Antibody Fv variants against a polyketide cyclase

The target was a polyketide cyclase from the Bacteroidota/Chlorobiota group: MWTTEVSRKTTATKEQIWKLWADVPNWNVWDAEVETSELFGQFQTGTKGILKPAGGPKTKFEMTECTKFKSFTDRSFLPLCKMDFIHTMTETKDGLEITHKVVMTGFMTFLFSKIIGSKIKSGLPIAVEKLIKIAEKN

The starting Fv, numbered sequentially along each chain, was: VH: EVQLVQSGAEVKKPGSSVKVSCKASGYTFTSAYIHWVRQAPGQGLEWIGEIFPDSGGTKYNQKFKDRATLTVDKSTSTAYMELSSLRSEDTAVYYCARRELDDGGRAFDVWGQGTLVTVSS VL: DIQMTQSPSSVSASVGDRVTITCKASQSVYKNLAWYQQKPGKSPKLLIYKVGNLASGVPSRFSDSGSGTDFTLTISSLQPEDFATYFCQQSFLGTYTFGGGTKVEIK

Predicted starting complex, target first:
Amino acid sequence: MWTTEVSRKTTATKEQIWKLWADVPNWNVWDAEVETSELFGQFQTGTKGILKPAGGPKTKFEMTECTKFKSFTDRSFLPLCKMDFIHTMTETKDGLEITHKVVMTGFMTFLFSKIIGSKIKSGLPIAVEKLIKIAEKN
Amino acid sequence: EVQLVQSGAEVKKPGSSVKVSCKASGYTFTSAYIHWVRQAPGQGLEWIGEIFPDSGGTKYNQKFKDRATLTVDKSTSTAYMELSSLRSEDTAVYYCARRELDDGGRAFDVWGQGTLVTVSS
Amino acid sequence: DIQMTQSPSSVSASVGDRVTITCKASQSVYKNLAWYQQKPGKSPKLLIYKVGNLASGVPSRFSDSGSGTDFTLTISSLQPEDFATYFCQQSFLGTYTFGGGTKVEIK
Repeated sequence: MWTTEVSRKTTATKEQIWKLWADVPNWNVWDAEVETSELFGQFQTGTKGILKPAGGPKTKFEMTECTKFKSFTDRSFLPLCKMDFIHTMTETKDGLEITHKVVMTGFMTFLFSKIIGSKIKSGLPIAVEKLIKIAEKN
Repeated sequence: EVQLVQSGAEVKKPGSSVKVSCKASGYTFTSAYIHWVRQAPGQGLEWIGEIFPDSGGTKYNQKFKDRATLTVDKSTSTAYMELSSLRSEDTAVYYCARRELDDGGRAFDVWGQGTLVTVSS
Repeated sequence: DIQMTQSPSSVSASVGDRVTITCKASQSVYKNLAWYQQKPGKSPKLLIYKVGNLASGVPSRFSDSGSGTDFTLTISSLQPEDFATYFCQQSFLGTYTFGGGTKVEIK
């Protein structure tokens, strides 16, 4: 198992953040590691999609969890490895806290974490910070 | 060839409801969104809402949320828009339109011919 | 909601003229903008989507540009079949808002 996560506080509302998360074709607006992304249906558990990461091949994904105004998870499939991109929001007394977490599991996790883990670690905080900045303006 | 064919014009009294149909052909009905848009005489376009036929999931313009209902019948490849509590300002041409999921999926590439709904006493 | 302000409301032009139509969004929509043509008594027809992408069968005399809040549609050499009303449409944040339209009329 390999994992990395970032948490940031924001003055944005849960509705402002959710609008950006649910707008799958525009993930590349706040996440530079996404070149293109599509969801084949409604933003809900079970819906499938496709994503082209920057500098990588198109990868199928599935929404494995989606709870409106709380969390969603998309799961990408690599050879003998799964990547869960977990997104949560938590209301606190000081505002909303946004967490983006990546979990790799499977037989080939050791290999894929070495290949792409550093890029994920460096890109995750940049994406969350840009997401928050855009949400606070809307 | 992709087509959206709508039901015919309707004349309605204030306070009643109207249900407009939109029959799709030439593509897989469950693979794309159906949107509803209206245009009052001599006016611009106003989005009402969307439905994804596969799941039946909907999203509405807040202006219409309490009065509009979007449904589909997958067996006939037909979408429906029902608007209740009609008023004279609801007089408009009502369009259905398809939105595919390619490359951001945000434009309406195929439109129905429109259905005139006239609300008068 | 994101409001779209379209100008001019009408333009008088001759065949062969270059016509430019503008749309301004109340906030950034990035490149999530489409253009439609509508002739009297007809439904709208998609011309361009996601800035720079011509729909199938649309002549190359139609082009657009812009990003963020300011967008233009250009007809490089107006043809008789281009006299119509043109609408822009934004599609950011899962909402859809149209400009008020620009009527292109024969001079």

All structures and effects on binding were computed predictions, not measurements.

1. Changing S to N at heavy position 55 was predicted to help binding, and the variant became the parent, the design on which further mutations were made. In CDR-H2, serine had only grazed target Q42, while asparagine grazed both Q42 and Q44. The longer amide may have suited this polar patch, though such faint contacts did not fully explain the gain.

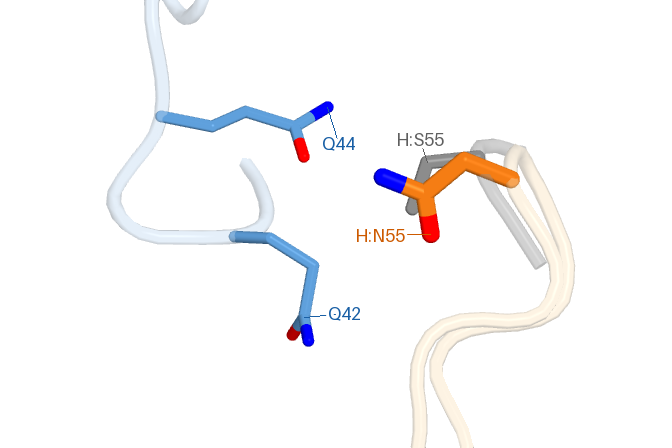
S to N at heavy position 55 beside target Q42 and Q44, with the old side chain gray, the new one orange and target residues blue. Dashes in these pictures mark polar contacts in a single prediction; some don't hold up in repeat predictions, and the text doesn't count them.

2. The variant with Y to H at heavy position 33 showed predicted affinity on a par with the parent and was not kept. The CDR-H1 tyrosine had hydrogen-bonded to the backbone of target G41, whereas histidine only brushed E38, L39 and G41. Heavy L101 also lost its packing against target F40. Neither interaction seemed essential in this parent.

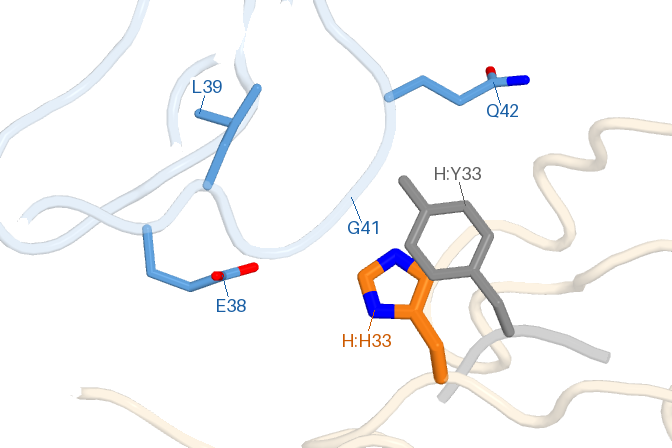
Y to H at heavy position 33, with target E38, L39, G41 and Q42.

3. As a result of L to F at heavy position 101 and R to E at heavy position 106, predicted affinity fell sharply, and the parent stayed. In CDR-H3, L101 had rested against target F40, while R106 had formed a salt bridge with target D23 and lain against P25. The variant could not be placed reliably on the target. Glutamate may have repelled D23, or phenylalanine may have crowded F40, but the step did not separate these possibilities.

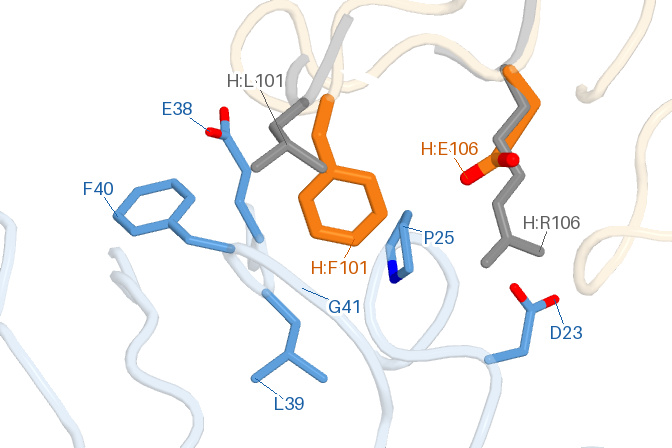
L to F at heavy position 101 and R to E at heavy position 106, laid onto the parent's pose, with target D23, P25, E38 and F40.

4. After G to P at heavy position 57 and Y to L at light position 30, modelled binding deteriorated greatly, and both mutations were dropped. Heavy G57 had made glancing contact with target Q42, and light Y30 had covered the hydrophobic helix residues V29 and I134 of the target. No dependable binding arrangement emerged for the variant. Proline could have distorted CDR-H2, or leucine could have been a poor substitute for the broad ring in CDR-L1.

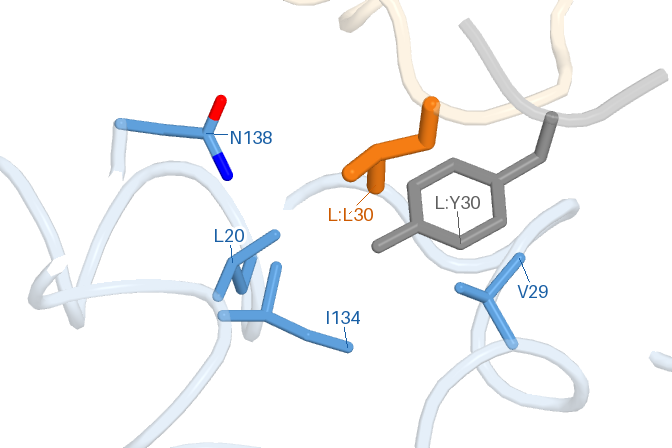
Y to L at light position 30, with target L20, V29, I134 and N138.

5. Combining Y to F at heavy position 33 with D to L at heavy position 102 was favorable for predicted binding and gave the new parent. Position 33 traded its hydrogen bond to the target G41 backbone for packing against F40. Heavy D102 had made no lasting contact, but leucine lay against target K58, presumably along its hydrocarbon stem. Elsewhere, heavy N55 gained a hydrogen bond to the target F40 backbone, and the backbones of light S91 and G94 bonded to target N26 and D23, respectively. Heavy F52 stopped packing against target G41. Added nonpolar contact was a plausible cause, but this step alone could credit neither mutation.

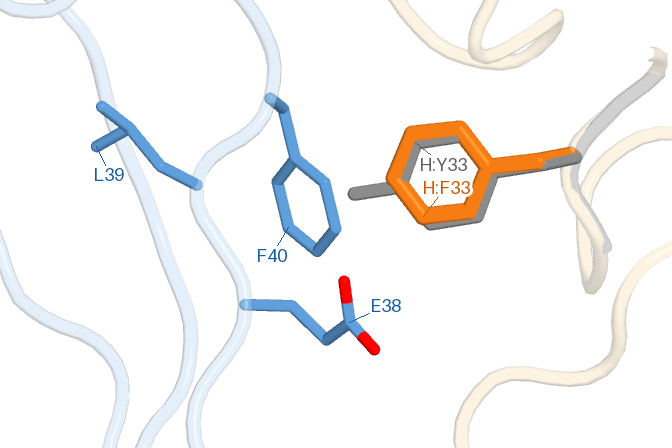
Y to F at heavy position 33, with the old binder laid onto the new pose, beside target E38, L39 and F40.

6. Taken together, F to I at heavy position 33 and L to M at heavy position 101 appeared to disfavor binding in the prediction, so the parent was retained. Isoleucine gave up the ring's contact with target F40 and scarcely reached E38. Methionine kept leucine's contacts with target E38 and F40, and heavy F52 regained target G41. The missing ring or methionine's greater flexibility could have accounted for the loss.

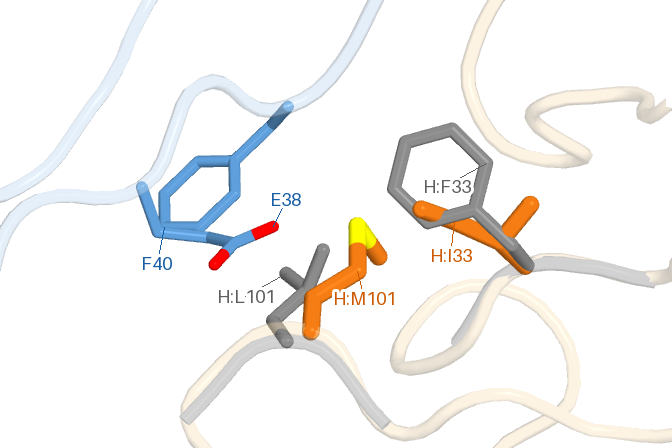
F to I at heavy position 33 and L to M at heavy position 101, with the old binder laid onto the new pose, beside target E38 and F40.

7. The change of Q to N at light position 27 was predicted to be neutral for binding and was not carried forward. Both CDR-L1 amides only skimmed target N138, so shortening the side chain probably had little to disturb.

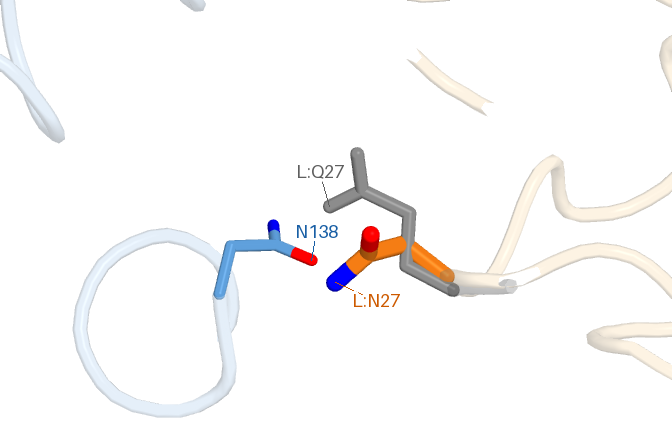
Q to N at light position 27, with target N138.

8. The variant with R to Y at heavy position 106 roughly matched the parent in predicted affinity and was set aside. Arginine had leaned on target P25 and hydrogen-bonded to its backbone and to N26. Tyrosine kept only a faint contact with N26. This suggested that arginine's bonds brought little net benefit, perhaps because they barely repaid the cost of stripping water from a charged group.

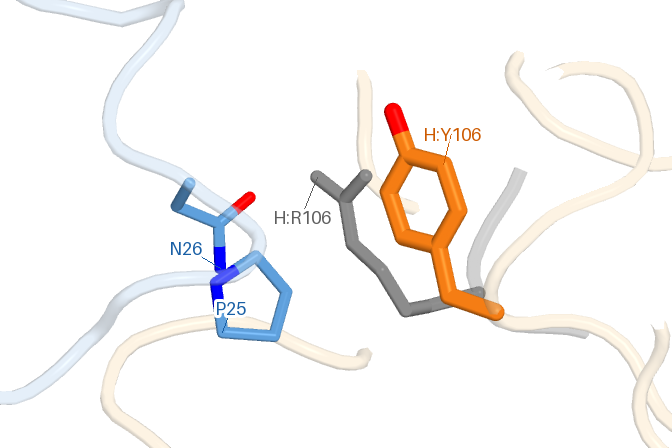
R to Y at heavy position 106, with target P25 and N26.

9. As a result of F to Y at heavy position 52 and L to F at light position 93, computed affinity decreased, and neither mutation was kept. Heavy position 52 still met target F40. Light position 93 still sat against target K19 and L20, with its backbone bonded to D23. Heavy L102 even gained packing against target E38 and I50, so the contacts did not explain the decline.

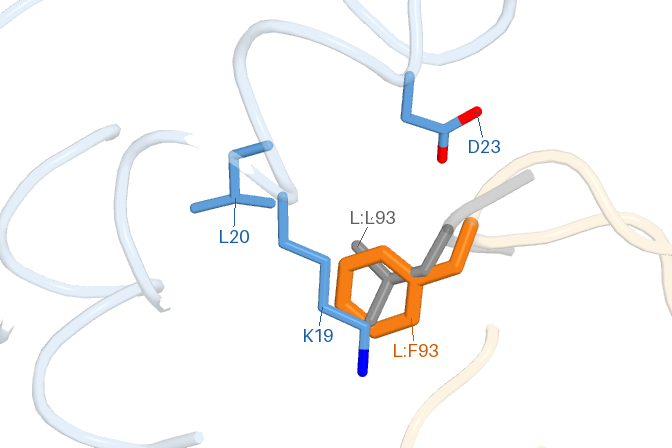
L to F at light position 93, with target K19, L20 and D23.

10. After F to W at heavy position 52 and F to L at light position 92, predicted binding deteriorated markedly, leaving the parent in place. Tryptophan maintained the contact with target F40. In CDR-L3, F92 had spanned target N26 and V29, but leucine held only N26, and neighboring light L93 shifted its packing from target L20 to D23. Losing the ring may have loosened this loop's fit, although tryptophan's bulk could also have contributed.

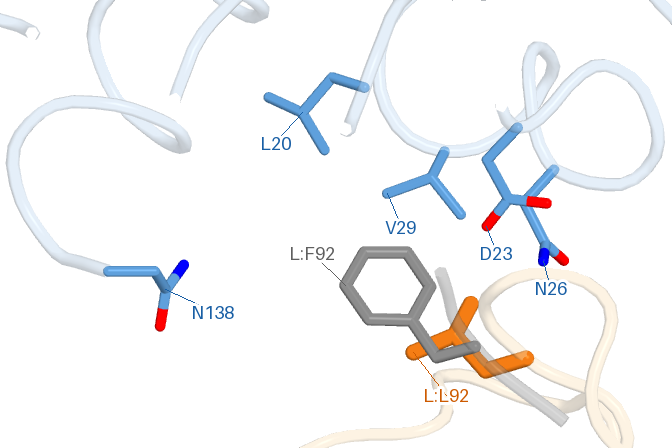
F to L at light position 92, with target L20, D23, N26 and V29.

11. Pairing R to L at heavy position 106 with Y to F at light position 30 was highly favorable for modelled binding, and this variant became the parent. Leucine stayed against target P25 without arginine's hydrogen bonds, and phenylalanine covered target V29 and I134 as tyrosine had. Heavy F33 and L102 both gained packing against target E38, and the L102 backbone hydrogen-bonded to it. A compact nonpolar side chain may have suited the proline ring and let CDR-H3 settle, though the pair left each mutation's share open.

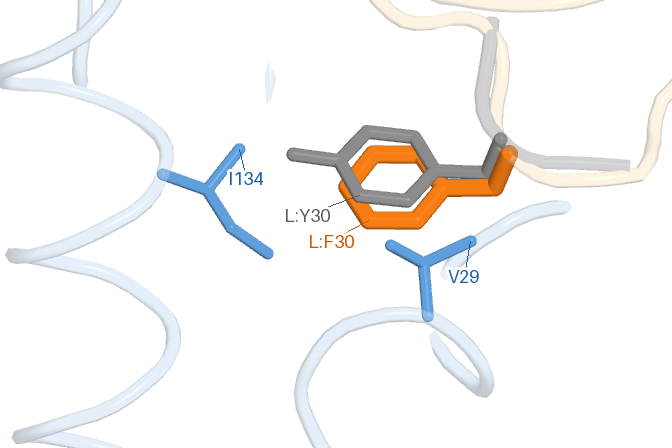
Y to F at light position 30, with target V29 and I134.

12. Taken together, L to H at heavy position 101 and F to H at light position 92 appeared strongly to disfavor predicted binding, and both were discarded. Heavy H101 still lay against target E38 and F40, but heavy L102 lost its backbone bond to E38. Light F92 had pressed against target L20, N26 and V29, whereas histidine merely brushed D23 and N26, and light L93 again lost target L20. Polar rings probably fitted these sites poorly. The resemblance to step 10 pointed toward light position 92 without isolating it.

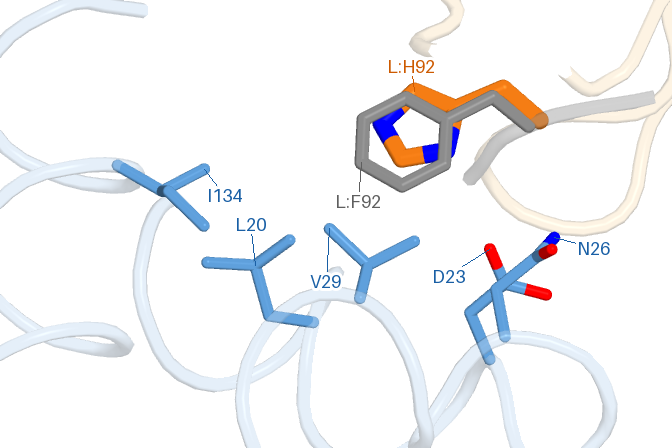
F to H at light position 92, with target L20, D23, N26 and V29.

13. Changing F back to Y at light position 30 was neutral for computed binding, and the parent kept phenylalanine. Either ring covered target V29 and I134, so the hydroxyl seemed unimportant. By inference, the large gain in step 11 came mainly from leucine at heavy position 106.

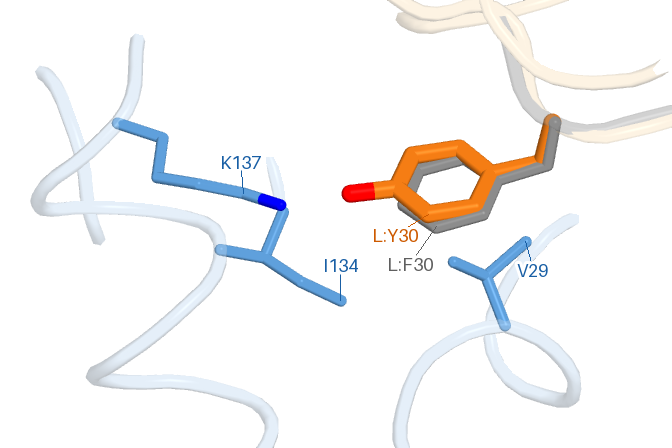
F to Y at light position 30, with target V29, I134 and K137.

14. The variant with F back to Y at heavy position 33 had about the same predicted affinity as the parent, which was retained. Packing against target E38 and F40 gave way to hydrogen bonds with the backbones of L39 and G41. Heavy L102 lost target K58, and light G94 lost its backbone bond to target D23. These exchanges apparently balanced, suggesting that leucine at heavy position 102 drove step 5, although the parent had changed since then.

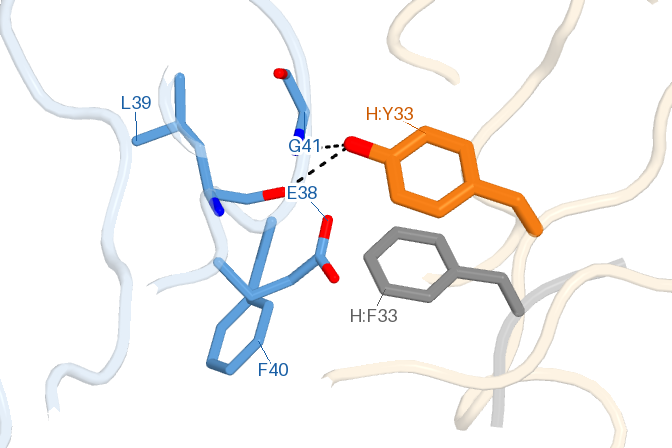
F to Y at heavy position 33, with target E38, L39, F40 and G41.

The best design came from step 11 and was predicted to bind far better than the start, with a confidently modelled interface. It carried the new residues heavy F33, N55, L102 and L106 and light F30: VH: EVQLVQSGAEVKKPGSSVKVSCKASGYTFTSAFIHWVRQAPGQGLEWIGEIFPDNGGTKYNQKFKDRATLTVDKSTSTAYMELSSLRSEDTAVYYCARRELLDGGLAFDVWGQGTLVTVSS VL: DIQMTQSPSSVSASVGDRVTITCKASQSVFKNLAWYQQKPGKSPKLLIYKVGNLASGVPSRFSDSGSGTDFTLTISSLQPEDFATYFCQQSFLGTYTFGGGTKVEIK

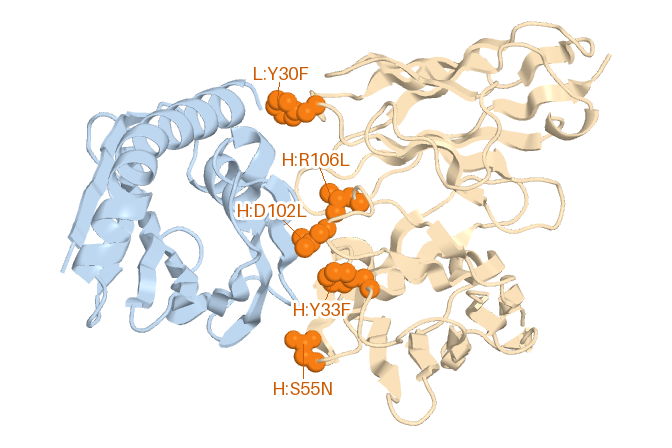
The whole final complex, with the target pale blue, the binder pale orange and side chains that differ from the start as orange spheres.

On the heavy chain, the predictions favored nonpolar side chains around target E38 and F40, supplied by F33, F52 and L101, with tyrosine serving about as well at position 33. They also favored leucine at heavy 102, against target T36 to E38, I50 and K58, and especially leucine at heavy 106, against target P25. Asparagine was preferred to serine at heavy 55 and ended up bonded to the target F40 backbone. Heavy R99 formed a salt bridge with target E38, and the heavy T58 backbone bonded to target Q42, but neither position was varied.

On the light chain, the predictions favored phenylalanine or tyrosine at 30 over target V29 and I134, phenylalanine at 92 against target L20, N26 and V29, and leucine at 93 beside target K19 and L20. Light N32 and the CDR-L3 backbone supplied hydrogen bonds to the target loop bearing D23 and N26.

The predictions most strongly disfavored variants that put leucine at light 30, leucine or histidine at light 92, tryptophan at heavy 52, proline at heavy 57, a ring at heavy 101 or glutamate at heavy 106. Heavy I33 with M101, and heavy Y52 with light F93, also fared worse. All of these were tested in pairs, so the case for avoiding them was firmest for the combinations tried.